The target is a response regulator transcription factor from Burkholderiaceae, possibly a single domain of it.

Target sequence: MTSTSASTPLKVFLVEDSELIRKRLRKLVAAIDGVLVVGEAGDPATALAGIAEAAADVAIVDLHLAHGTGLDLLKALTLRALPVVPIVVTNDPAPEYRHECLAAGARHFFDKSTELDQVRRTIRGIVEARN

Starting minibinder: FRREMLRLLREAEEVARSDLSREEKIRRLLEIIRKAREVVARYRRKYREGEISDEEGEEVERISRIILRRQFELLYEVM

Here is the predicted structure of the unmutated complex.
């Protein structure tokens, strides 16, 4: 049985409150082979519910949201022990935010301006590790 | 602080509206964002060192989020 033609897509959830930025991130992520974008949210509470309901494998989380923070979401994901891999992608990569996000359960922390290639490579690596 | 950040936002808006090439717009916007982050870092240090009040520190955080978000919207629109 060949495994390459039957691979289950990696389910990715996007958490970003700017419609324009979210559209571009969706385009970037959806172009990755083996990925399905299963939901989007602009605030921590909606994101928490959506990640759980969609059974997302990966969540791309913006740190600064209109109605709370990505840090609040990370803490909630960890508290509920959801099996989602949180990747923070932020326009404000200050060292203290990096430290706090990683301590709260983020698996990765990337600069939204200069590290989009690293986001793509990380997600592709997760897809490949499943196969 | 606010005046510096607003100047950098206006500069980003001017670049985005210009007839520069897409690649040059991206380069210019990244440099503007770098400068804005440097201003934010400088005022965060001032807060840690007690040079500005808690209220002023909260304003630094509020304004930085608004302006950086808008600068990134301009960058991503060009990309």
């Amino acid at each position: 049985m060949t495994s390459t033609s039957a691979s289950t897509p990696l389910k990715v959830f996007l958490v970003e409150d700017s419609e324009l930025i979210r559209k571009r991130l969706r385009k970037l992520v959806a172009a990755i082979d083996g990925v399905l974008v299963v939901g989007e949210a602009g605030d921590p509470a909606t994101a928490l519910a959506g990640i759980a309901e969609a059974a997302a494998d990966v969540a791309i989380v913006d740190l600064h949201l209109a109605h709370g923070t990505g840090l609040d979401l990370l803490k909630a994901l960890t508290l509920r022990a959801l099996p989602v891999v949180p990747i923070v992608v932020t326009n404000d990569p200050a060292p203290e935010y990096r430290h706090e996000c990683l301590a709260a359960g983020a698996r990765h922390f990337f600069d939204k301006s200069t590290e989009l290639d690293q986001v793509r490579r990380t997600i592709r690596g997760i897809v490949e590790a499943r196969n | 602080f606010r005046r510096e950040m607003l100047r950098l936002l206006r500069e980003a808006e001017e670049v985005a509206r210009s007839d520069l090439s897409r690649e040059e717009k991206i380069r210019r916007l990244l440099e503007i964002i770098r400068k804005a982050r440097e201003v934010v870092a400088r005022y965060r240090r001032k807060y840690r060192e007690g040079e500005i009040s808690d209220e002023e520190g909260e304003e630094v955080e509020r304004i930085s989020r608004i302006i950086l978000r808008r600068q990134f919207e301009l960058l991503y629109e060009v990309m």

All structures and changes in binding described here are computed predictions, and none has been measured.

The first candidate carries R69H and L75Y and scores about level with the starting design, which remains the template. Both positions lie on binder helix 3. His69 still rests against the target's Ser18 but gives up arginine's salt bridge to Asp17. Tyr75 packs on the target's Ser113, which leucine only grazed, and hydrogen bonds to its backbone. The gain may offset the loss.

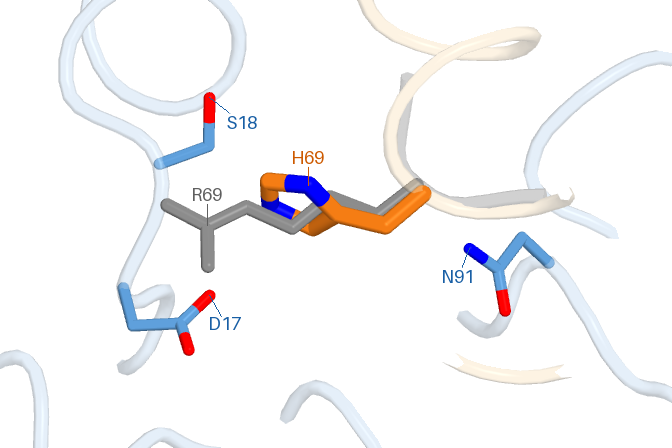
R69H beside target Asp17, Ser18 and Asn91, with the old side chain in gray, the new one in orange and target residues in blue. Throughout, dashed lines are the polar contacts of just the one model drawn; the text counts only contacts that most of the models share.

Combining L30S, R69S and Y76Q is expected to reduce affinity sharply, and no reliable complex is modelled. In the template, Leu30 on helix 2 touches the target's Ser113, Arg69 pairs with Asp17, and Tyr76 lies against Ile21, Arg24, Leu25, Lys112 and Leu116. Losing that broad aromatic contact is a plausible cause, but the mutations cannot be separated.

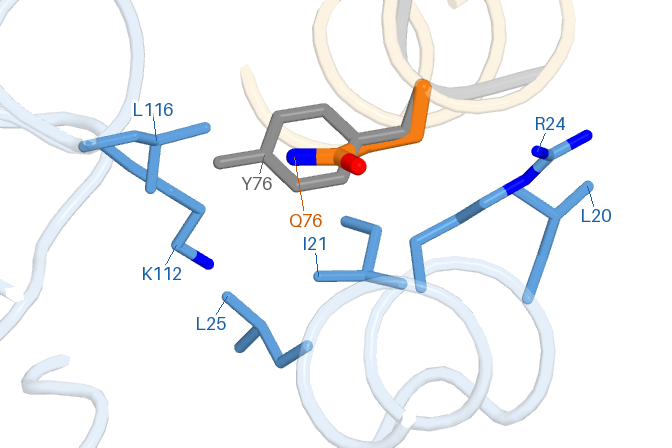
Y76Q laid onto the template's pose, with target Leu20, Ile21, Arg24, Leu25, Lys112 and Leu116.

With E77Y, the predicted effect is positive, and this candidate becomes the template. Glu77, at the end of helix 3, lay against the target's Leu20. Tyrosine keeps that contact and adds a backbone hydrogen bond to Arg24, although the binder's Arg37 loses its hydrogen bond to Ser113. An aromatic ring probably suits the exposed leucine better than a carboxylate does.

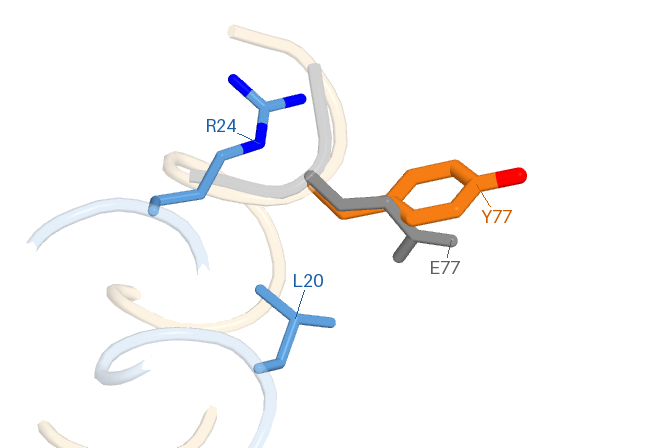
E77Y with target Leu20 and Arg24.

E73Q scores far below the template and leaves the binder without a dependable pose. Glu73 on helix 3 hydrogen bonds to the target's Ser18 and packs against it and Ile21. Glutamine is nearly the same shape, so the result suggests that the charged carboxylate matters, perhaps as a stronger hydrogen bond acceptor.

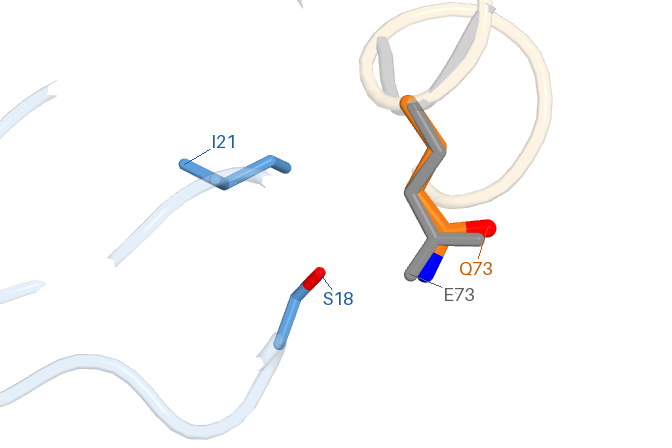
E73Q superimposed on the template's pose, with target Ser18 and Ile21.

A candidate with E61I and Y76A is predicted to bind much more weakly. Ile61 on helix 3 cannot make glutamate's hydrogen bond to the target's Tyr97, and Ala76 has none of tyrosine's packing or hydrogen bonds around Arg24 and Lys112. The binder's Tyr77 also comes away from Leu20 and Arg24. Small gains elsewhere do not compensate, and the end of helix 3 appears to have lost its anchor.

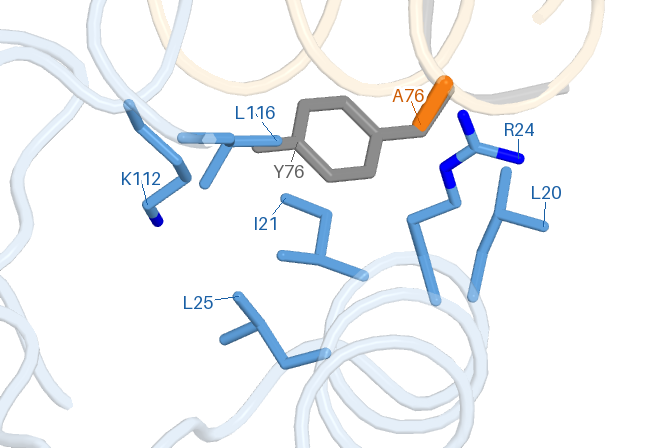
Y76A with target Leu20, Ile21, Arg24, Leu25, Lys112 and Leu116.

E73F has a strongly negative predicted effect, with no trustworthy placement of the binder. Phenylalanine could in principle pack on the target's Ile21, but it cannot replace glutamate's hydrogen bond to Ser18. Together with the glutamine result, this points to a need for the acid itself.

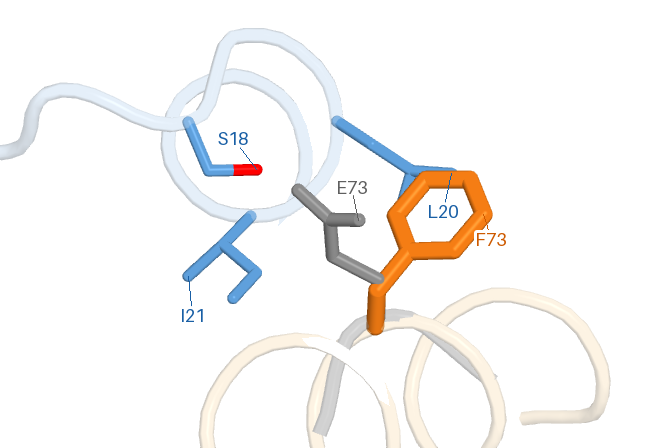
E73F placed on the template's pose, with target Ser18, Leu20 and Ile21.

R37G, E61T and L68H together make a far poorer predicted binder, for which no convincing complex emerges. Arg37 on helix 2 hydrogen bonds to the backbone of the target's Asn91, packs on Pro93 and forms a salt bridge with Asp111. Glycine offers none of this and may also weaken the helix. The changes at Glu61, which reaches the target's Tyr97, and Leu68, which brushes Asn91, could contribute too.

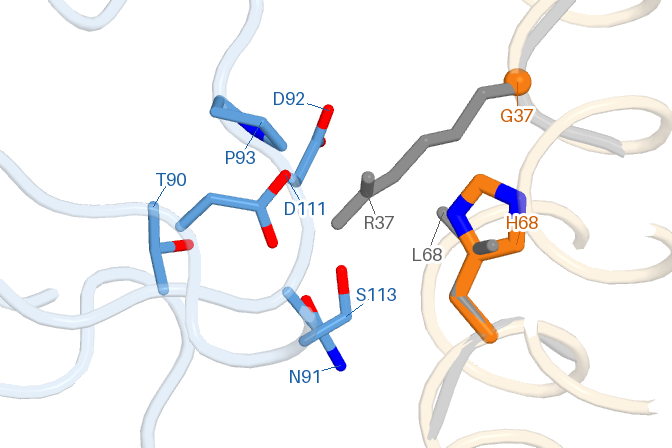
R37G and L68H overlaid on the template's pose, with target Thr90, Asn91, Asp92, Pro93, Asp111 and Ser113.

The next candidate changes helix 3 with L68N, F72V and L75I, and scores below the template. Asn68 stays at the fringe of the target's Asn91. Val72 keeps phenylalanine's packing on Asn91 and Lys112 and trades Ser113 for Ile21, while Ile75 draws back from Ser113. The binder's Arg37 regains its bond to Ser113, but Tyr77 loses its bond to Arg24. Thinner packing over Ser113 may play a part.

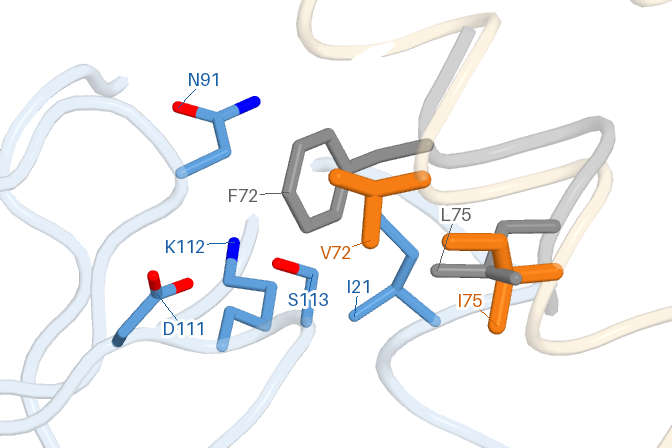
F72V and L75I with target Ile21, Asn91, Asp111, Lys112 and Ser113.

Y76N paired with M79E is expected to reduce affinity greatly, and the pose becomes uncertain. Asparagine is too short and polar to cover the target's Ile21 and Leu116 as tyrosine does. Met79, the binder's C-terminal residue, had a backbone hydrogen bond to the target's Arg24. Every replacement of Tyr76 so far accompanies a large predicted loss, though always alongside other mutations.

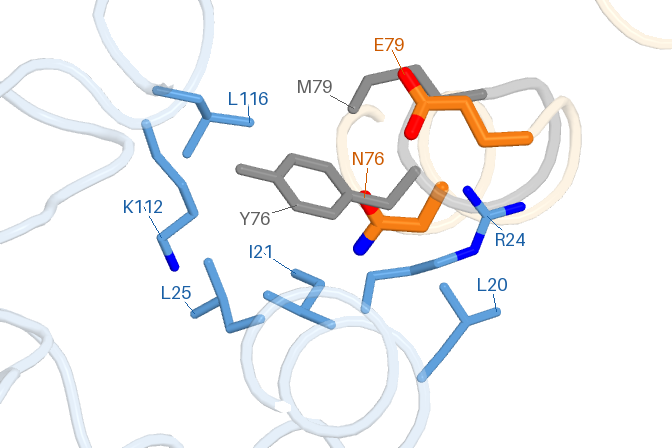
Y76N and M79E set on the template's pose, with target Leu20, Ile21, Arg24, Leu25, Lys112 and Leu116.

The predicted effect of L68E with R69K is strongly negative. Glu68 puts a negative charge close to the target's Asp92, where leucine was neutral. Lys69 keeps the salt bridge to Asp17 and adds others to Glu16 and Asp62, but leaves Ser18 and approaches the like-charged Lys112. The binder's Glu61 and Tyr77 both lose hydrogen bonds to the target. Charge repulsion may outweigh the added salt bridges.

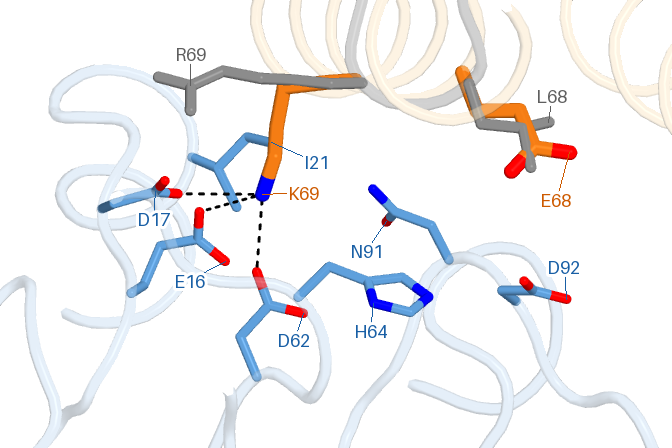
R69K and L68E with target Glu16, Asp17, Ile21, Asp62, His64, Asn91 and Asp92.

R37H alone is predicted to bind far more weakly, and the model finds no reliable pose. Histidine is shorter than arginine and mostly uncharged, so it is unlikely to keep the salt bridge to the target's Asp111. This template seems to depend on what arginine does there and at Asn91 and Pro93.

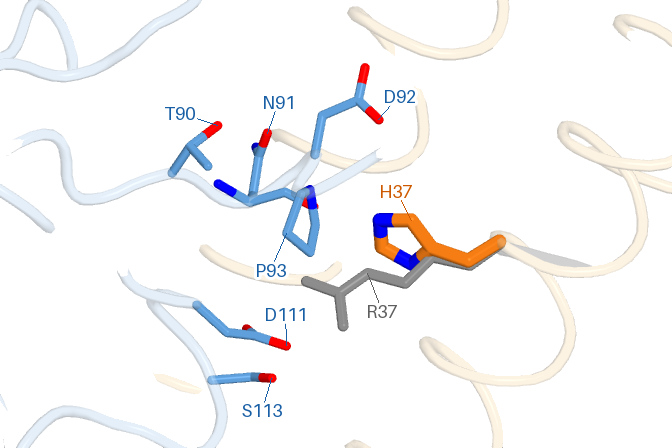
R37H laid onto the template's pose, with target Thr90, Asn91, Asp92, Pro93, Asp111 and Ser113.

A candidate carrying R44D and F72L falls far below the template in predicted binding and has no well-defined placement. Arg44 on helix 2 forms a salt bridge with the target's Asp92, which aspartate would be expected to repel. Leu72 also reduces the bulk lying over the target's Asn91, Lys112 and Ser113. The charge reversal is the likelier cause, though it is not tested alone.

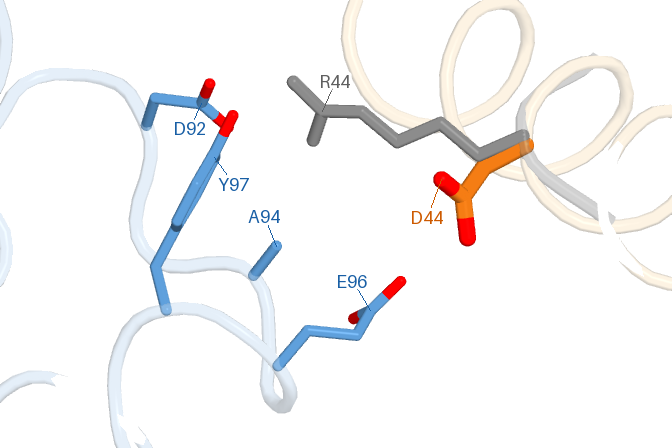
R44D superimposed on the template's pose, with target Asp92, Ala94, Glu96 and Tyr97.

L30V, R37F and E73M give a much poorer predicted binder, again without a credible complex. Leu30 has only a marginal contact with the target's Ser113 to lose. Phe37 cannot supply arginine's polar contacts with Asn91 and Asp111, and Met73 lacks the carboxylate that meets Ser18. Either loss could suffice, since single mutations at both positions have already scored far below this template.

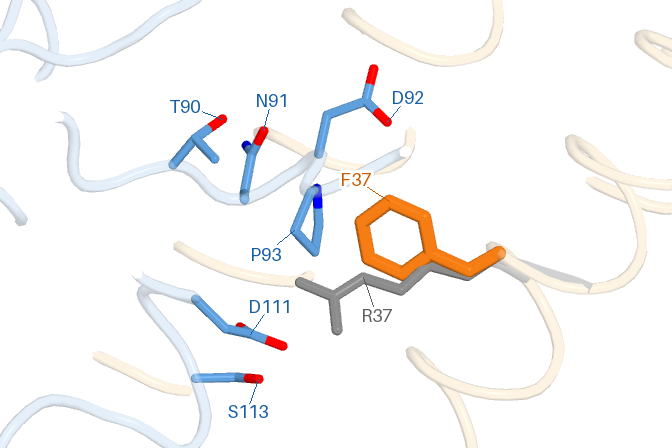
R37F placed on the template's pose, with target Thr90, Asn91, Asp92, Pro93, Asp111 and Ser113.

R69K together with F72V is expected to enhance affinity, and both mutations enter the template. Lys69 preserves arginine's contacts with the target's Asp17 and Ser18. Val72 packs on Asn91 and Lys112 but no longer on Ser113. Elsewhere in the binder, Leu68 settles against the target's Asp92 and Arg37 regains its hydrogen bond to Ser113, while Tyr77 loses its bond to Arg24. The smaller side chains may let the helices sit closer. Each mutation appeared earlier in a lower-scoring candidate that also replaced Leu68, which hints that this leucine matters.

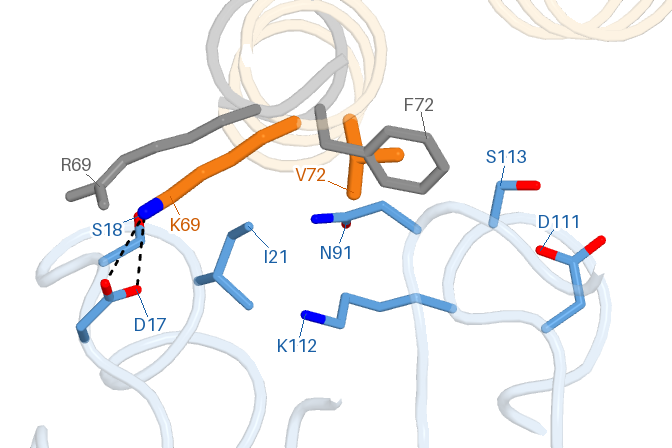
F72V and R69K with target Asp17, Ser18, Ile21, Asn91, Asp111, Lys112 and Ser113.

K69I scores far below the new template, and its binding mode is unresolved. Isoleucine removes the salt bridge to the target's Asp17 and puts a branched hydrocarbon beside the polar Ser18. Since histidine was tolerated here, in combination with L75Y, without that bridge, the need may be for a fairly long polar side chain rather than strictly for a charge.

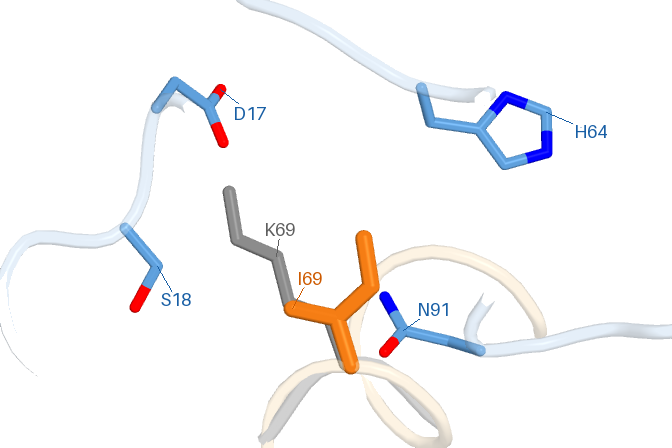
K69I overlaid on the template's pose, with target Asp17, Ser18, His64 and Asn91.

E61S and Y77Q leave predicted binding essentially unchanged, and the template is kept. Ser61 loses the hydrogen bond to the target's Tyr97 but also removes a negative charge near Asp92. Gln77 still packs on Leu20, so a ring may not be essential there. The binder's Lys69 gains contacts with the target's Asp62 and His64 backbone, and Val72 reaches Ile21, which may mask any cost.

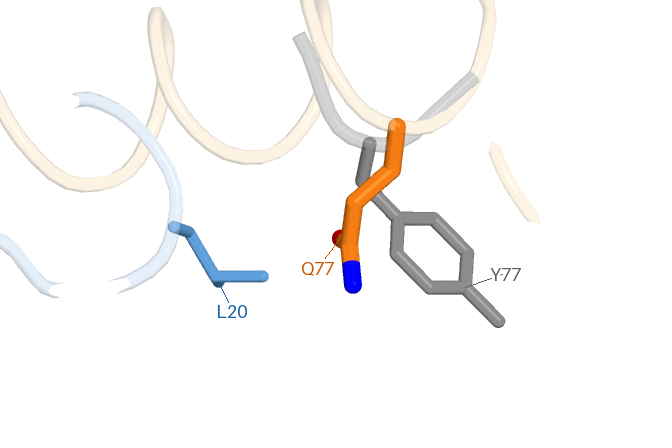
Y77Q with target Leu20.

The candidate with L30K, R37H and D54L is predicted to bind more tightly and becomes the template. His37 keeps the hydrogen bond to the target's Asn91 backbone and the packing on Pro93, but lets go of Asp111 and Ser113. Lys30 only skims Ser113, and position 54 on helix 3 has no stable target contact before or after. The binder's Ile33, Leu68 and Val72 gain packing on Ser113, Asn91 and Ile21, respectively. R37H alone scored far below an earlier template, so its effect apparently depends on the rest of the sequence, and the contacts do not show which mutation brings the gain.

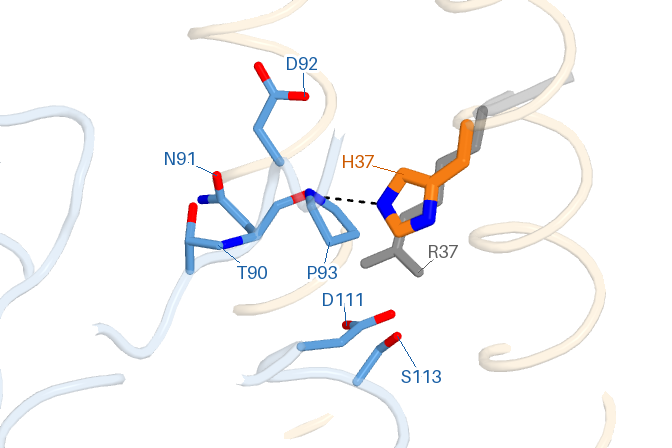
R37H with target Thr90, Asn91, Asp92, Pro93, Asp111 and Ser113.

This is the best design overall. It carries L30K, R37H, D54L, R69K, F72V and E77Y, has a confidently modelled interface, and scores far above the starting design in predicted binding.

Final sequence: FRREMLRLLREAEEVARSDLSREEKIRRLKEIIRKAHEVVARYRRKYREGEISLEEGEEVERISRIILKRQVELLYYVM

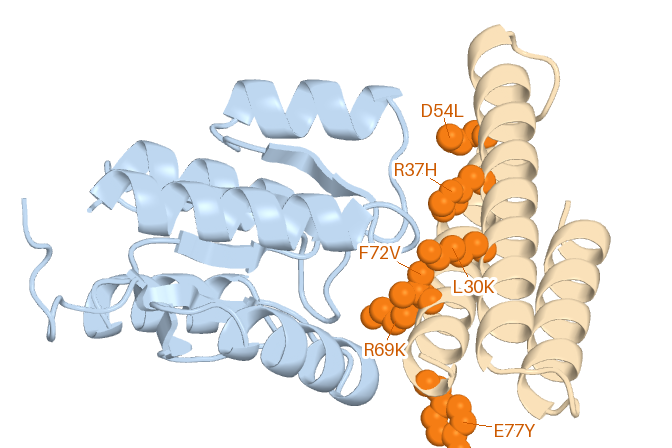
The whole final complex, with the target in pale blue, the binder in pale orange and side chains that differ from the start as orange spheres.

The predictions favor a binder whose helix 3 carries most of the interface. They prefer tyrosine at position 76, spanning the target's Ile21, Arg24, Leu25, Lys112 and Leu116, and glutamate at 73 against Ser18. Position 69 does best with lysine or arginine facing Asp17. Around these, the best design has nonpolar packing from Leu68 on the target's Asn91 and Asp92, Val72 on Ile21, Asn91 and Lys112, and Ile33 and Leu75 on Ser113. Tyrosine at 77 is preferred to glutamate over the target's Leu20, and glutamine may also serve.

On helix 2, the predictions favor a side chain at 37 that can hydrogen bond to the target's Asn91 backbone and pack on Pro93: arginine, or histidine in the final sequence context. The binder's Arg44 and Arg48 complement the target's Asp92 and Glu96, while position 61 appears more forgiving. The clearest changes to avoid are replacing Glu73 and putting isoleucine at 69. Evidence from combined mutations also argues against shrinking Tyr76, placing glycine or phenylalanine at 37, and bringing an acid toward the target's Asp92 from position 44 or 68.